# Nanobody replacements against 1-deoxy-D-xylulose 5-phosphate reductoisomerase

The binder covered a mostly helical surface and a short adjoining loop on 1-deoxy-D-xylulose 5-phosphate reductoisomerase from Enterobacterales. All structures here were modelled, so every effect on binding is a prediction rather than a measurement.

Target sequence: MKQLTILGSTGSIGCSTLDVVRHNPEHFRVVALVAGKNVTRMVEQCLEFSPRYAVMDDEASAKLLKTMLQQQGSRTEVLSGATSRLRYGSA

Starting nanobody: QVQLQESGGGLVQPGGSLRLSCAASGSIFRIDLMGWYRQAPGKQRELVAAILGTTLRPYADSVKGRFTISRDNAKNTVYLQMNSLKPEDTAVYYCTAQSNKTDPLYWGQGTQVTVSS

Modelled complex:
């Protein structure tokens, strides 16, 4: 089981990567999804893949994502901006 | 690109009601997400309510049970019914929208809601 962090998850490469995970669920686990500003697509990805973390570029997008996921009972922790990068530890 | 036109703000007494409307135009993509934020003087902008798809309707805890969000997809228009208004609901209310094909949240110019006796 490989654990994945997907940068640019709402972009074309990110979506293609998630398509591979979708078809190989016994081999991959999504730990984090990282995207810019597309809350609409990120909600869909988080509800499908149940990552531990989701990261958005700005606070407004992060707050909206967080509220939607919490109301769906998701355990995904939502982070934003430079604070999320420092907490997550990625460069 | 996307233009958001808000209406329905005004002055109301505590316990009163207002209905906000926001119409989106100018998008070549379906608008999947529409919602409302508000900003009171000296405070940060906060989420009020939003709609995504048919079932996702997040509300801020401070407005649950008092505010109801609804949408007319044929008109790309979102509504916010605000009942049992309190002085702490006084703010500029901003409409927001997003397609799953676009990166930014689009923002309206805002409409003032003032709850005062």
């Amino acid at each position: 089981m490989k654990q994945l962090t997907i940068l640019g998850s709402t972009g074309s490469i990110g979506c293609s990567t998630l398509d591979v995970v979708r078809h190989n669920p016994e081999h991959f686990r999504v730990v984090a999804l990282v995207a810019g500003k597309n809350v609409t697509r990120m909600v869909e990805q988080c509800l499908e893949f149940s990552p531990r973390y989701a990261v958005m570029d700005d606070e407004a997008s992060a707050k909206l994502l967080k509220t939607m996921l919490q109301q769906q009972g998701s355990r995904t922790e939502v982070l934003s901006g430079a604070t999320s990068r420092l907490r997550y530890g990625s460069a | 690109q996307v233009q958001l036109q808000e209406s329905g703000g005004g002055l109301v007494q505590p316990g009163g009601s207002l209905r906000l409307s926001c119409a989106a135009s100018g998008s070549i993509f379906r608008i999947d997400l529409m919602g409302w934020y508000r900003q009171a003087p000296g405070k940060q902008r906060e989420l009020v309510a939003a709609i995504l798809g048919t079932t996702l309707r997040p509300y801020a805890d401070s407005v649950k049970g008092r505010f109801t969000i609804s949408r007319d997809n044929a008109k790309n228009t979102v509504y916010l019914q605000m009942n049992s208004l309190k002085p702490e609901d006084t703010a500029v209310y901003y409409c927001t929208a997003q397609s799953n094909k676009t990166d930014p949240l689009y923002w309206g110019q805002g409409t003032q809601v003032t709850v005062s006796s």

Numbering runs sequentially along each chain, not by an antibody scheme. Each variant was compared with the parent sequence, the best design up to that point.

## D to R at position 32, L to I at position 56

If these replacements were engineered into the binder, the target was predicted to find it a far looser partner. D32 in CDR1 had rested on target T40, and L56 in CDR2 on target Q72. The variant had no reliable pose, leaving the cause unresolved.

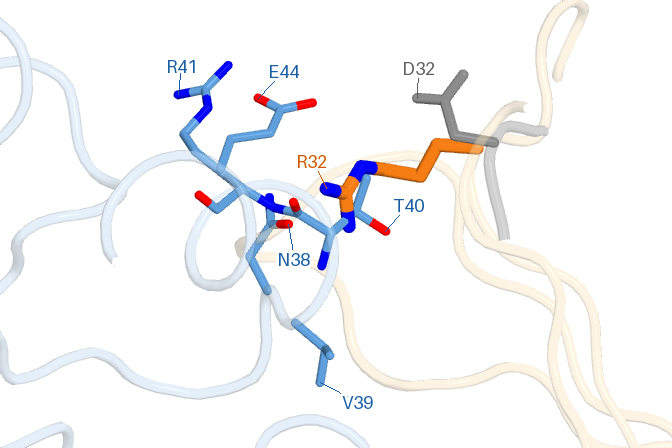
D to R at position 32, overlaid on the parent's pose near target T40 and E44, with the old side chain gray, the new orange and target residues blue. Here and below, any dashes link polar atoms that lie close in one sampled model; only those that persist from model to model count as bonds in the text.

## D to R at position 32, N to S at position 100

These two replacements: essentially no predicted change in binding. R32 kept target T40 and added a salt bridge to target E44, while S100 in CDR3 preserved a backbone hydrogen bond to target N38. Binder L105 and W107 left target A60, perhaps offsetting the new charge pair.

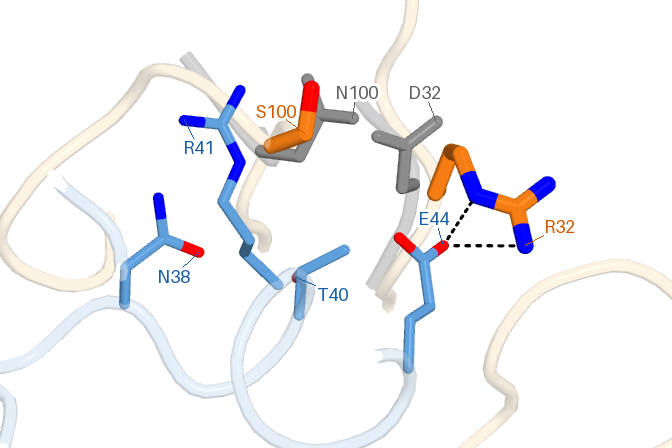
N to S at position 100 and D to R at position 32, with target N38, T40, R41 and E44.

## P to D at position 104

Carrying this CDR3 replacement, the binder was predicted to be stronger than its parent, and it became the parent sequence. Proline had grazed target K37, and aspartate made no lasting contact. Elsewhere, binder R57 and N100 gained backbone hydrogen bonds to target Q71 and R41, respectively. Removing proline's rigid ring may have let the loop settle differently.

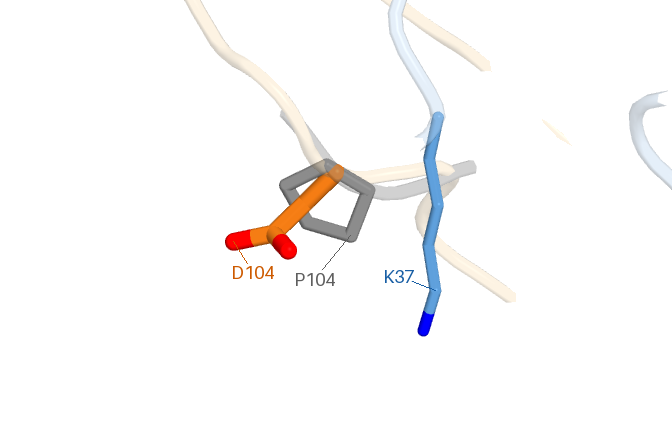
P to D at position 104, with target K37.

## L to I at position 56

With this replacement installed, the binder was expected to prove inferior. Leucine had lain against target V43 and Q72, whereas isoleucine reached only M68. Branching closer to the backbone apparently fitted less well in this parent.

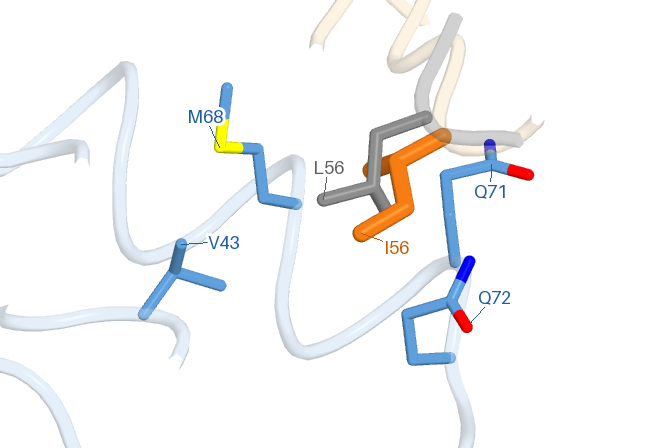
L to I at position 56, with target V43, M68 and Q72.

## D to A at position 32, L to V at position 56

Our model estimated that this pair greatly diminished binding. Both replacements shortened side chains that had touched the target, D32 at T40 and L56 at V43 and Q72. Lost packing was plausible, but no dependable pose emerged to show it.

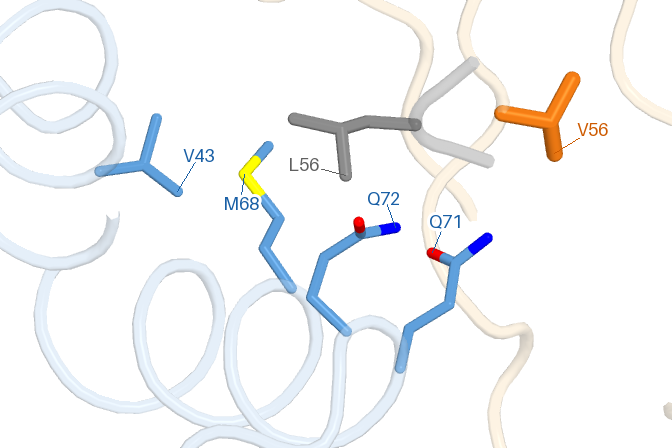
L to V at position 56, overlaid on the parent's pose near target V43 and Q72.

## D to M at position 32, R to F at position 57, T to D at position 102

With these built in, the target was predicted to find the binder a much looser partner. All three CDRs were altered, including R57 and T102, whose backbones had bonded to target Q71 and N38, respectively. The pose became uncertain, and no single replacement could be blamed.

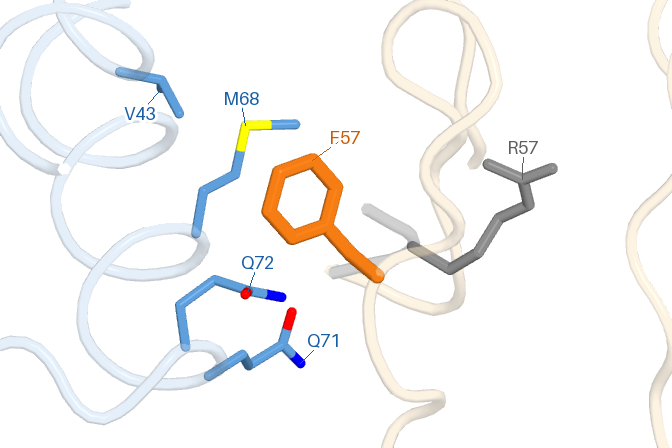
R to F at position 57, with target M68, Q71 and Q72.

## T to S at position 55, R to N at position 57, P to R at position 58

This CDR2 trio: a far worse binder by prediction. T55 had brushed target Q71, R57 had bonded to it, and P58 had sat on target T67 and M68. A long, charged arginine may have suited that uncharged patch poorly, though there was no trustworthy pose to check.

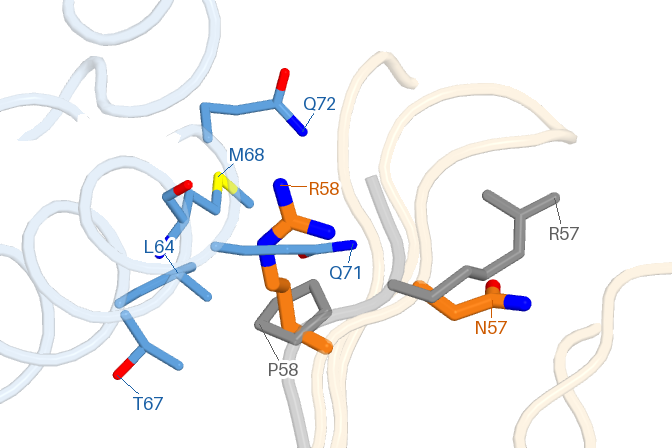
P to R at position 58 and R to N at position 57, overlaid on the parent's pose near target T67, M68 and Q71.

## L to Y at position 52, N to R at position 100

Carrying both, the binder was computed to be much like its parent. Y52 in CDR2 retained target T40 and M68, added V43 and hydrogen-bonded to E44. R100 formed a salt bridge with target E44 but lay near the positive R41. That repulsion, and binder L56 leaving target V43, may have cancelled the gains.

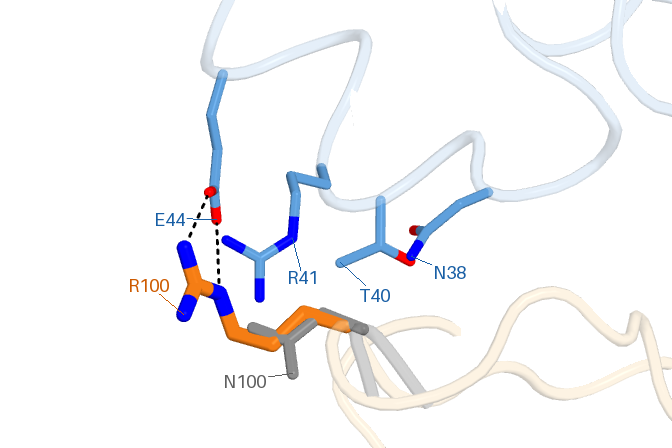
N to R at position 100, with target R41 and E44.

## D to R at position 32, P to G at position 58

With these installed, the binder was expected to prove superior, and both were carried forward. R32 again paired with target E44, while G58 only skimmed the T67 and M68 that proline had covered. Binder L33 gained target V39, and binder L52 traded M68 for V43, although framework Y37 lost target A60. Glycine may have permitted this reseating, but its share could not be separated.

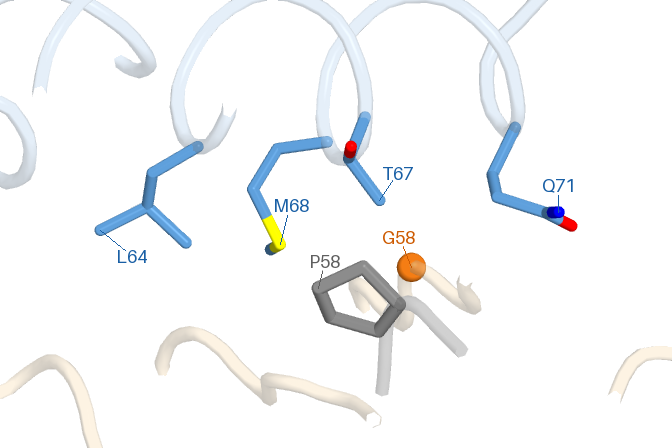
P to G at position 58, with target T67, M68 and Q71.

## L to M at position 56, G to A at position 58, N to D at position 100

Our model estimated that these replacements diminished binding. M56 added target M68 to its contacts with target L47 and Q72, A58 settled against T67 and M68, and D100 kept asparagine's backbone bonds. Binder L33, however, lost target L64, which may have outweighed the added CDR2 packing.

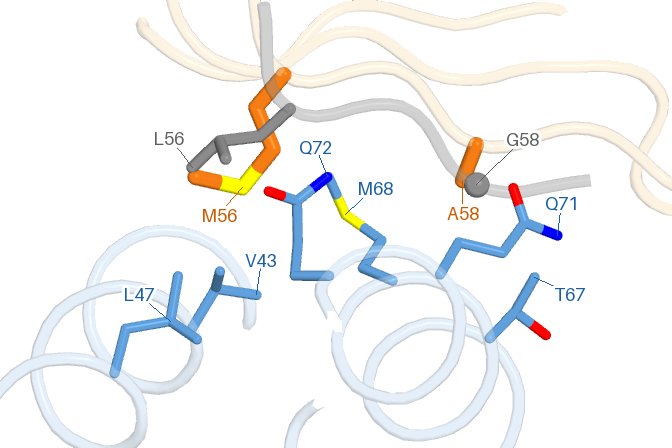
L to M at position 56 and G to A at position 58, with target L47, T67, M68 and Q72.

## L to I at position 56, N to I at position 100

Given this pair, the target was predicted to find the binder a largely unchanged partner. I56 kept target Q72 but lost target L47. I100 retained the backbone bond to target N38 and exchanged the one to R41 for side-chain packing, suggesting that this position need not be polar.

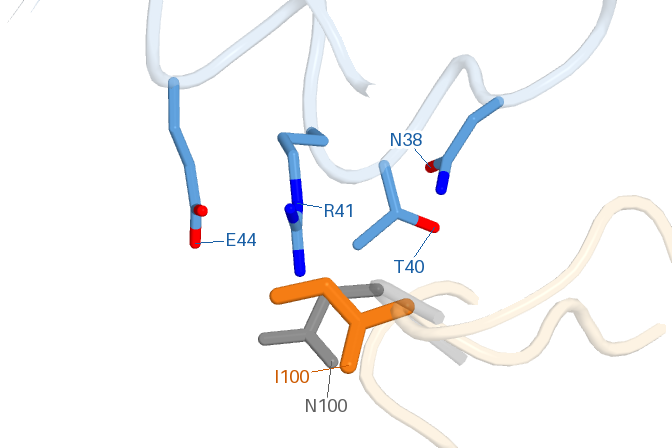
N to I at position 100, with target N38, T40 and R41.

## R to T at position 57

This replacement alone: no appreciable change in computed binding. Both side chains made only glancing contact with target M68, Q71 and Q72, so arginine's length and charge seemed dispensable. The parent sequence stayed.

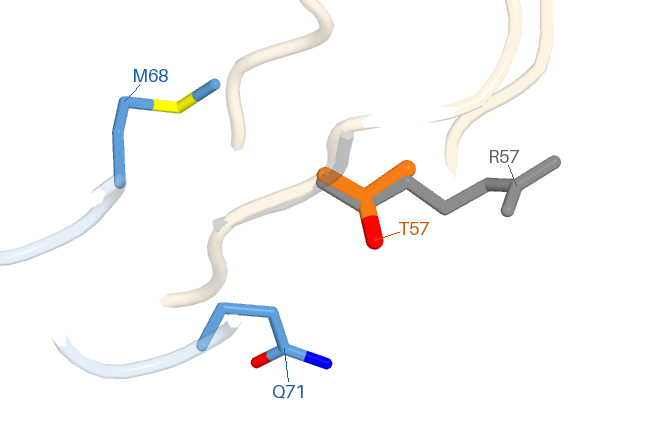
R to T at position 57, with target M68 and Q71.

## L to V at position 33, D to T at position 103

Carrying these, the binder was predicted to be far weaker than its parent. L33 in CDR1 had spanned target V39 and L64, and D103 in CDR3 had lain on target K37 and bonded to the N38 backbone. No reliable pose remained. Valine's shorter reach or the lost carboxylate could each have mattered.

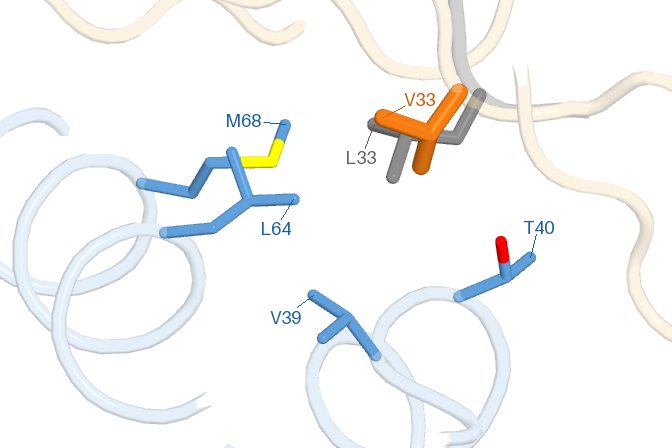
L to V at position 33, with target V39 and L64.

## Q to Y at position 98

With this CDR3 replacement installed, the binder was expected to prove roughly equivalent. Glutamine had hydrogen-bonded to the backbone of target K37, V39 and T40, whereas tyrosine merely grazed T40. The contacts did not explain why that loss cost so little.

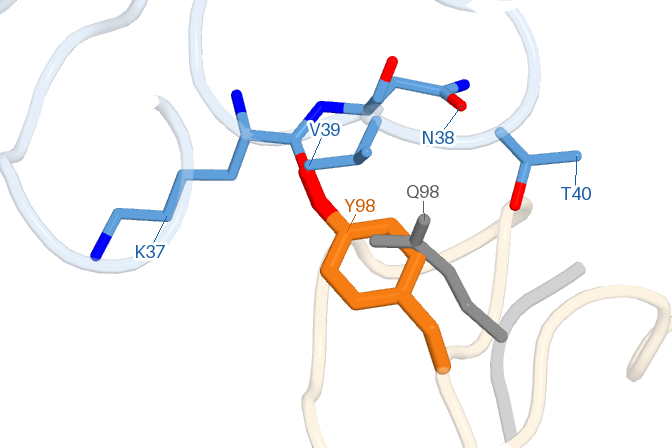
Q to Y at position 98, with target K37, N38, V39 and T40.

## I to S at position 51, S to R at position 99

Our model estimated that this pair sharply diminished binding. I51 in CDR2 had only brushed target M68, and serine lost even that. Position 99 in CDR3 stayed marginal near target T40. Such faint contacts explained little, though losing the normally buried isoleucine might have unsettled the nanobody itself.

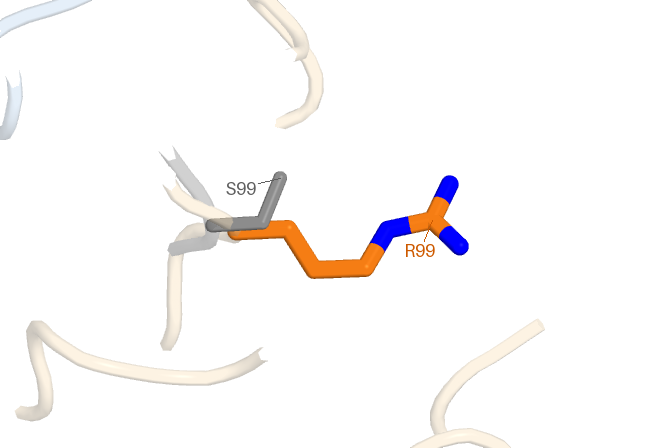
S to R at position 99, with no target residue near enough to draw.

## L to K at position 33, R to Y at position 57

If these were introduced, the target was predicted to find the binder a far looser partner. R57 had been peripheral, but L33 had packed against hydrophobic target V39 and L64. Burying a charge there was the likelier problem, although the replacements were not separated and the pose was unreliable.

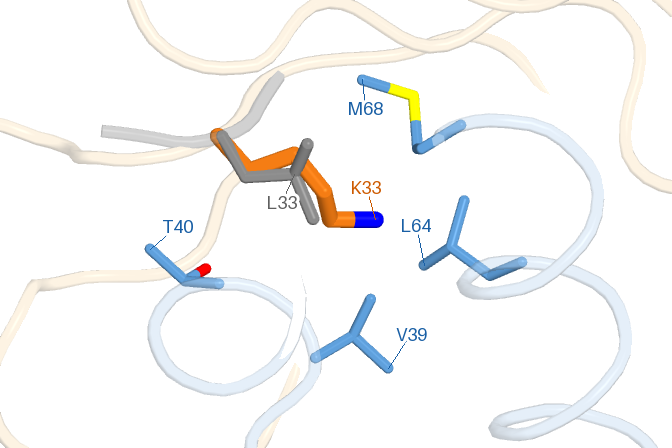
L to K at position 33, overlaid on the parent's pose near target V39 and L64.

## L to P at position 52

This single replacement: a much worse binder by prediction. Leucine had leaned on target V43, and the variant found no convincing pose. Proline, shorter and lacking a backbone NH, may have distorted CDR2.

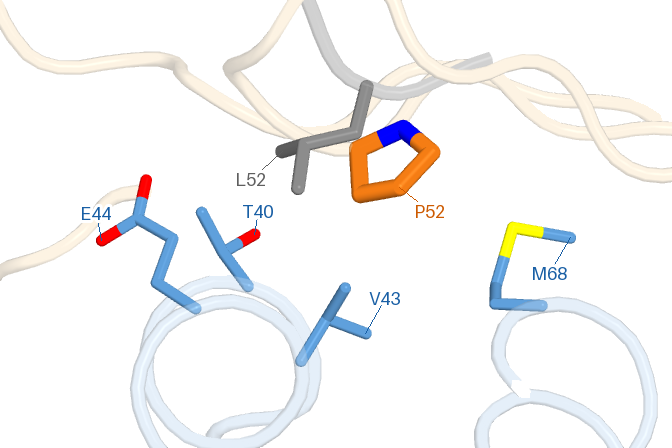
L to P at position 52, with target T40, V43 and E44.

## L to M at position 33, L to I at position 56, R to T at position 57

Carrying all three, the binder was predicted to be stronger, and it became the parent sequence. M33 kept target L64 and exchanged V39 for T40 and M68, while binder A50 also reached M68. I56 held only target Q72, and T57 stayed peripheral. Neither of those two had helped earlier, which pointed to the flexible methionine without isolating it.

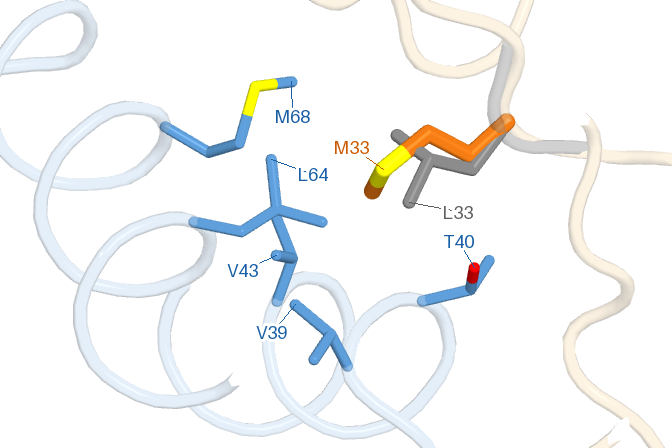
L to M at position 33, with target T40, L64 and M68.

## L to Y at position 52, L to F at position 105

With these installed, the binder was expected to prove superior, and both were kept. Y52 gave up target V43 to lie on T40 and E44, hydrogen-bonding to the latter. In CDR3, F105 reached target V39 and L64, where leucine had made no stable contact, and binder M33 also gained V39. Tyrosine had appeared earlier in a neutral pair, so the phenylalanine or the changed surroundings probably contributed.

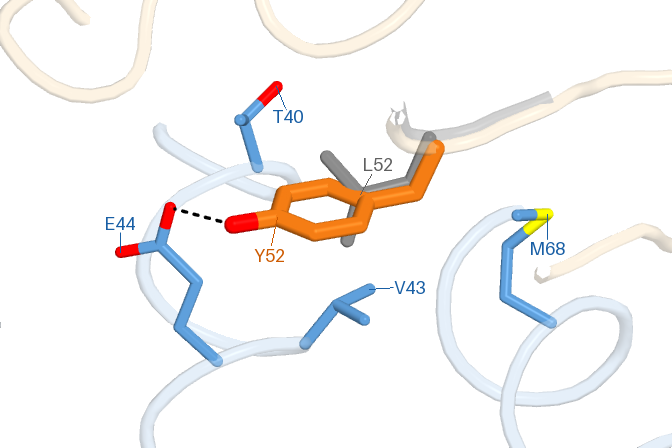
L to Y at position 52, with target T40, V43 and E44.

## The resulting design

This last variant was the best overall, with a confidently modelled interface and far better predicted binding than the start. It carried R32, M33, Y52, I56, T57, G58, D104 and F105.

Final sequence: QVQLQESGGGLVQPGGSLRLSCAASGSIFRIRMMGWYRQAPGKQRELVAAIYGTTITGYADSVKGRFTISRDNAKNTVYLQMNSLKPEDTAVYYCTAQSNKTDDFYWGQGTQVTVSS

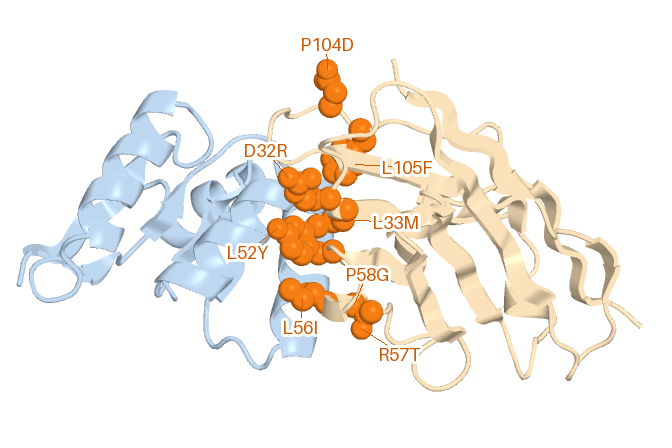
The final complex, with the target pale blue, the binder pale orange and side chains differing from the start as orange spheres.

## What the predictions favor

The predictions favored nonpolar side chains with enough reach for the target's hydrophobic patch of V39, V43, L64 and M68. Binder M33 spanned it, flanked by F105, A50 and framework L47. Target E44 suited a hydrogen-bond donor such as binder Y52. Binder R32 ended on target T40 without its salt bridge, so that pairing appeared optional.

Target K37 to R41 offered hydrogen bonds to binder Q98, N100, T102 and D103, although positions 98 and 100 tolerated other side chains. Binder position 56 met target Q72 with leucine or, depending on context, isoleucine, and position 58 did well with glycine.

Proline at binder position 52 was the clearest thing to avoid. Valine or lysine at 33, aromatic residues at 57, arginine at 58, serine at 51 and threonine at 103 also accompanied large predicted losses, but only in combination with other replacements.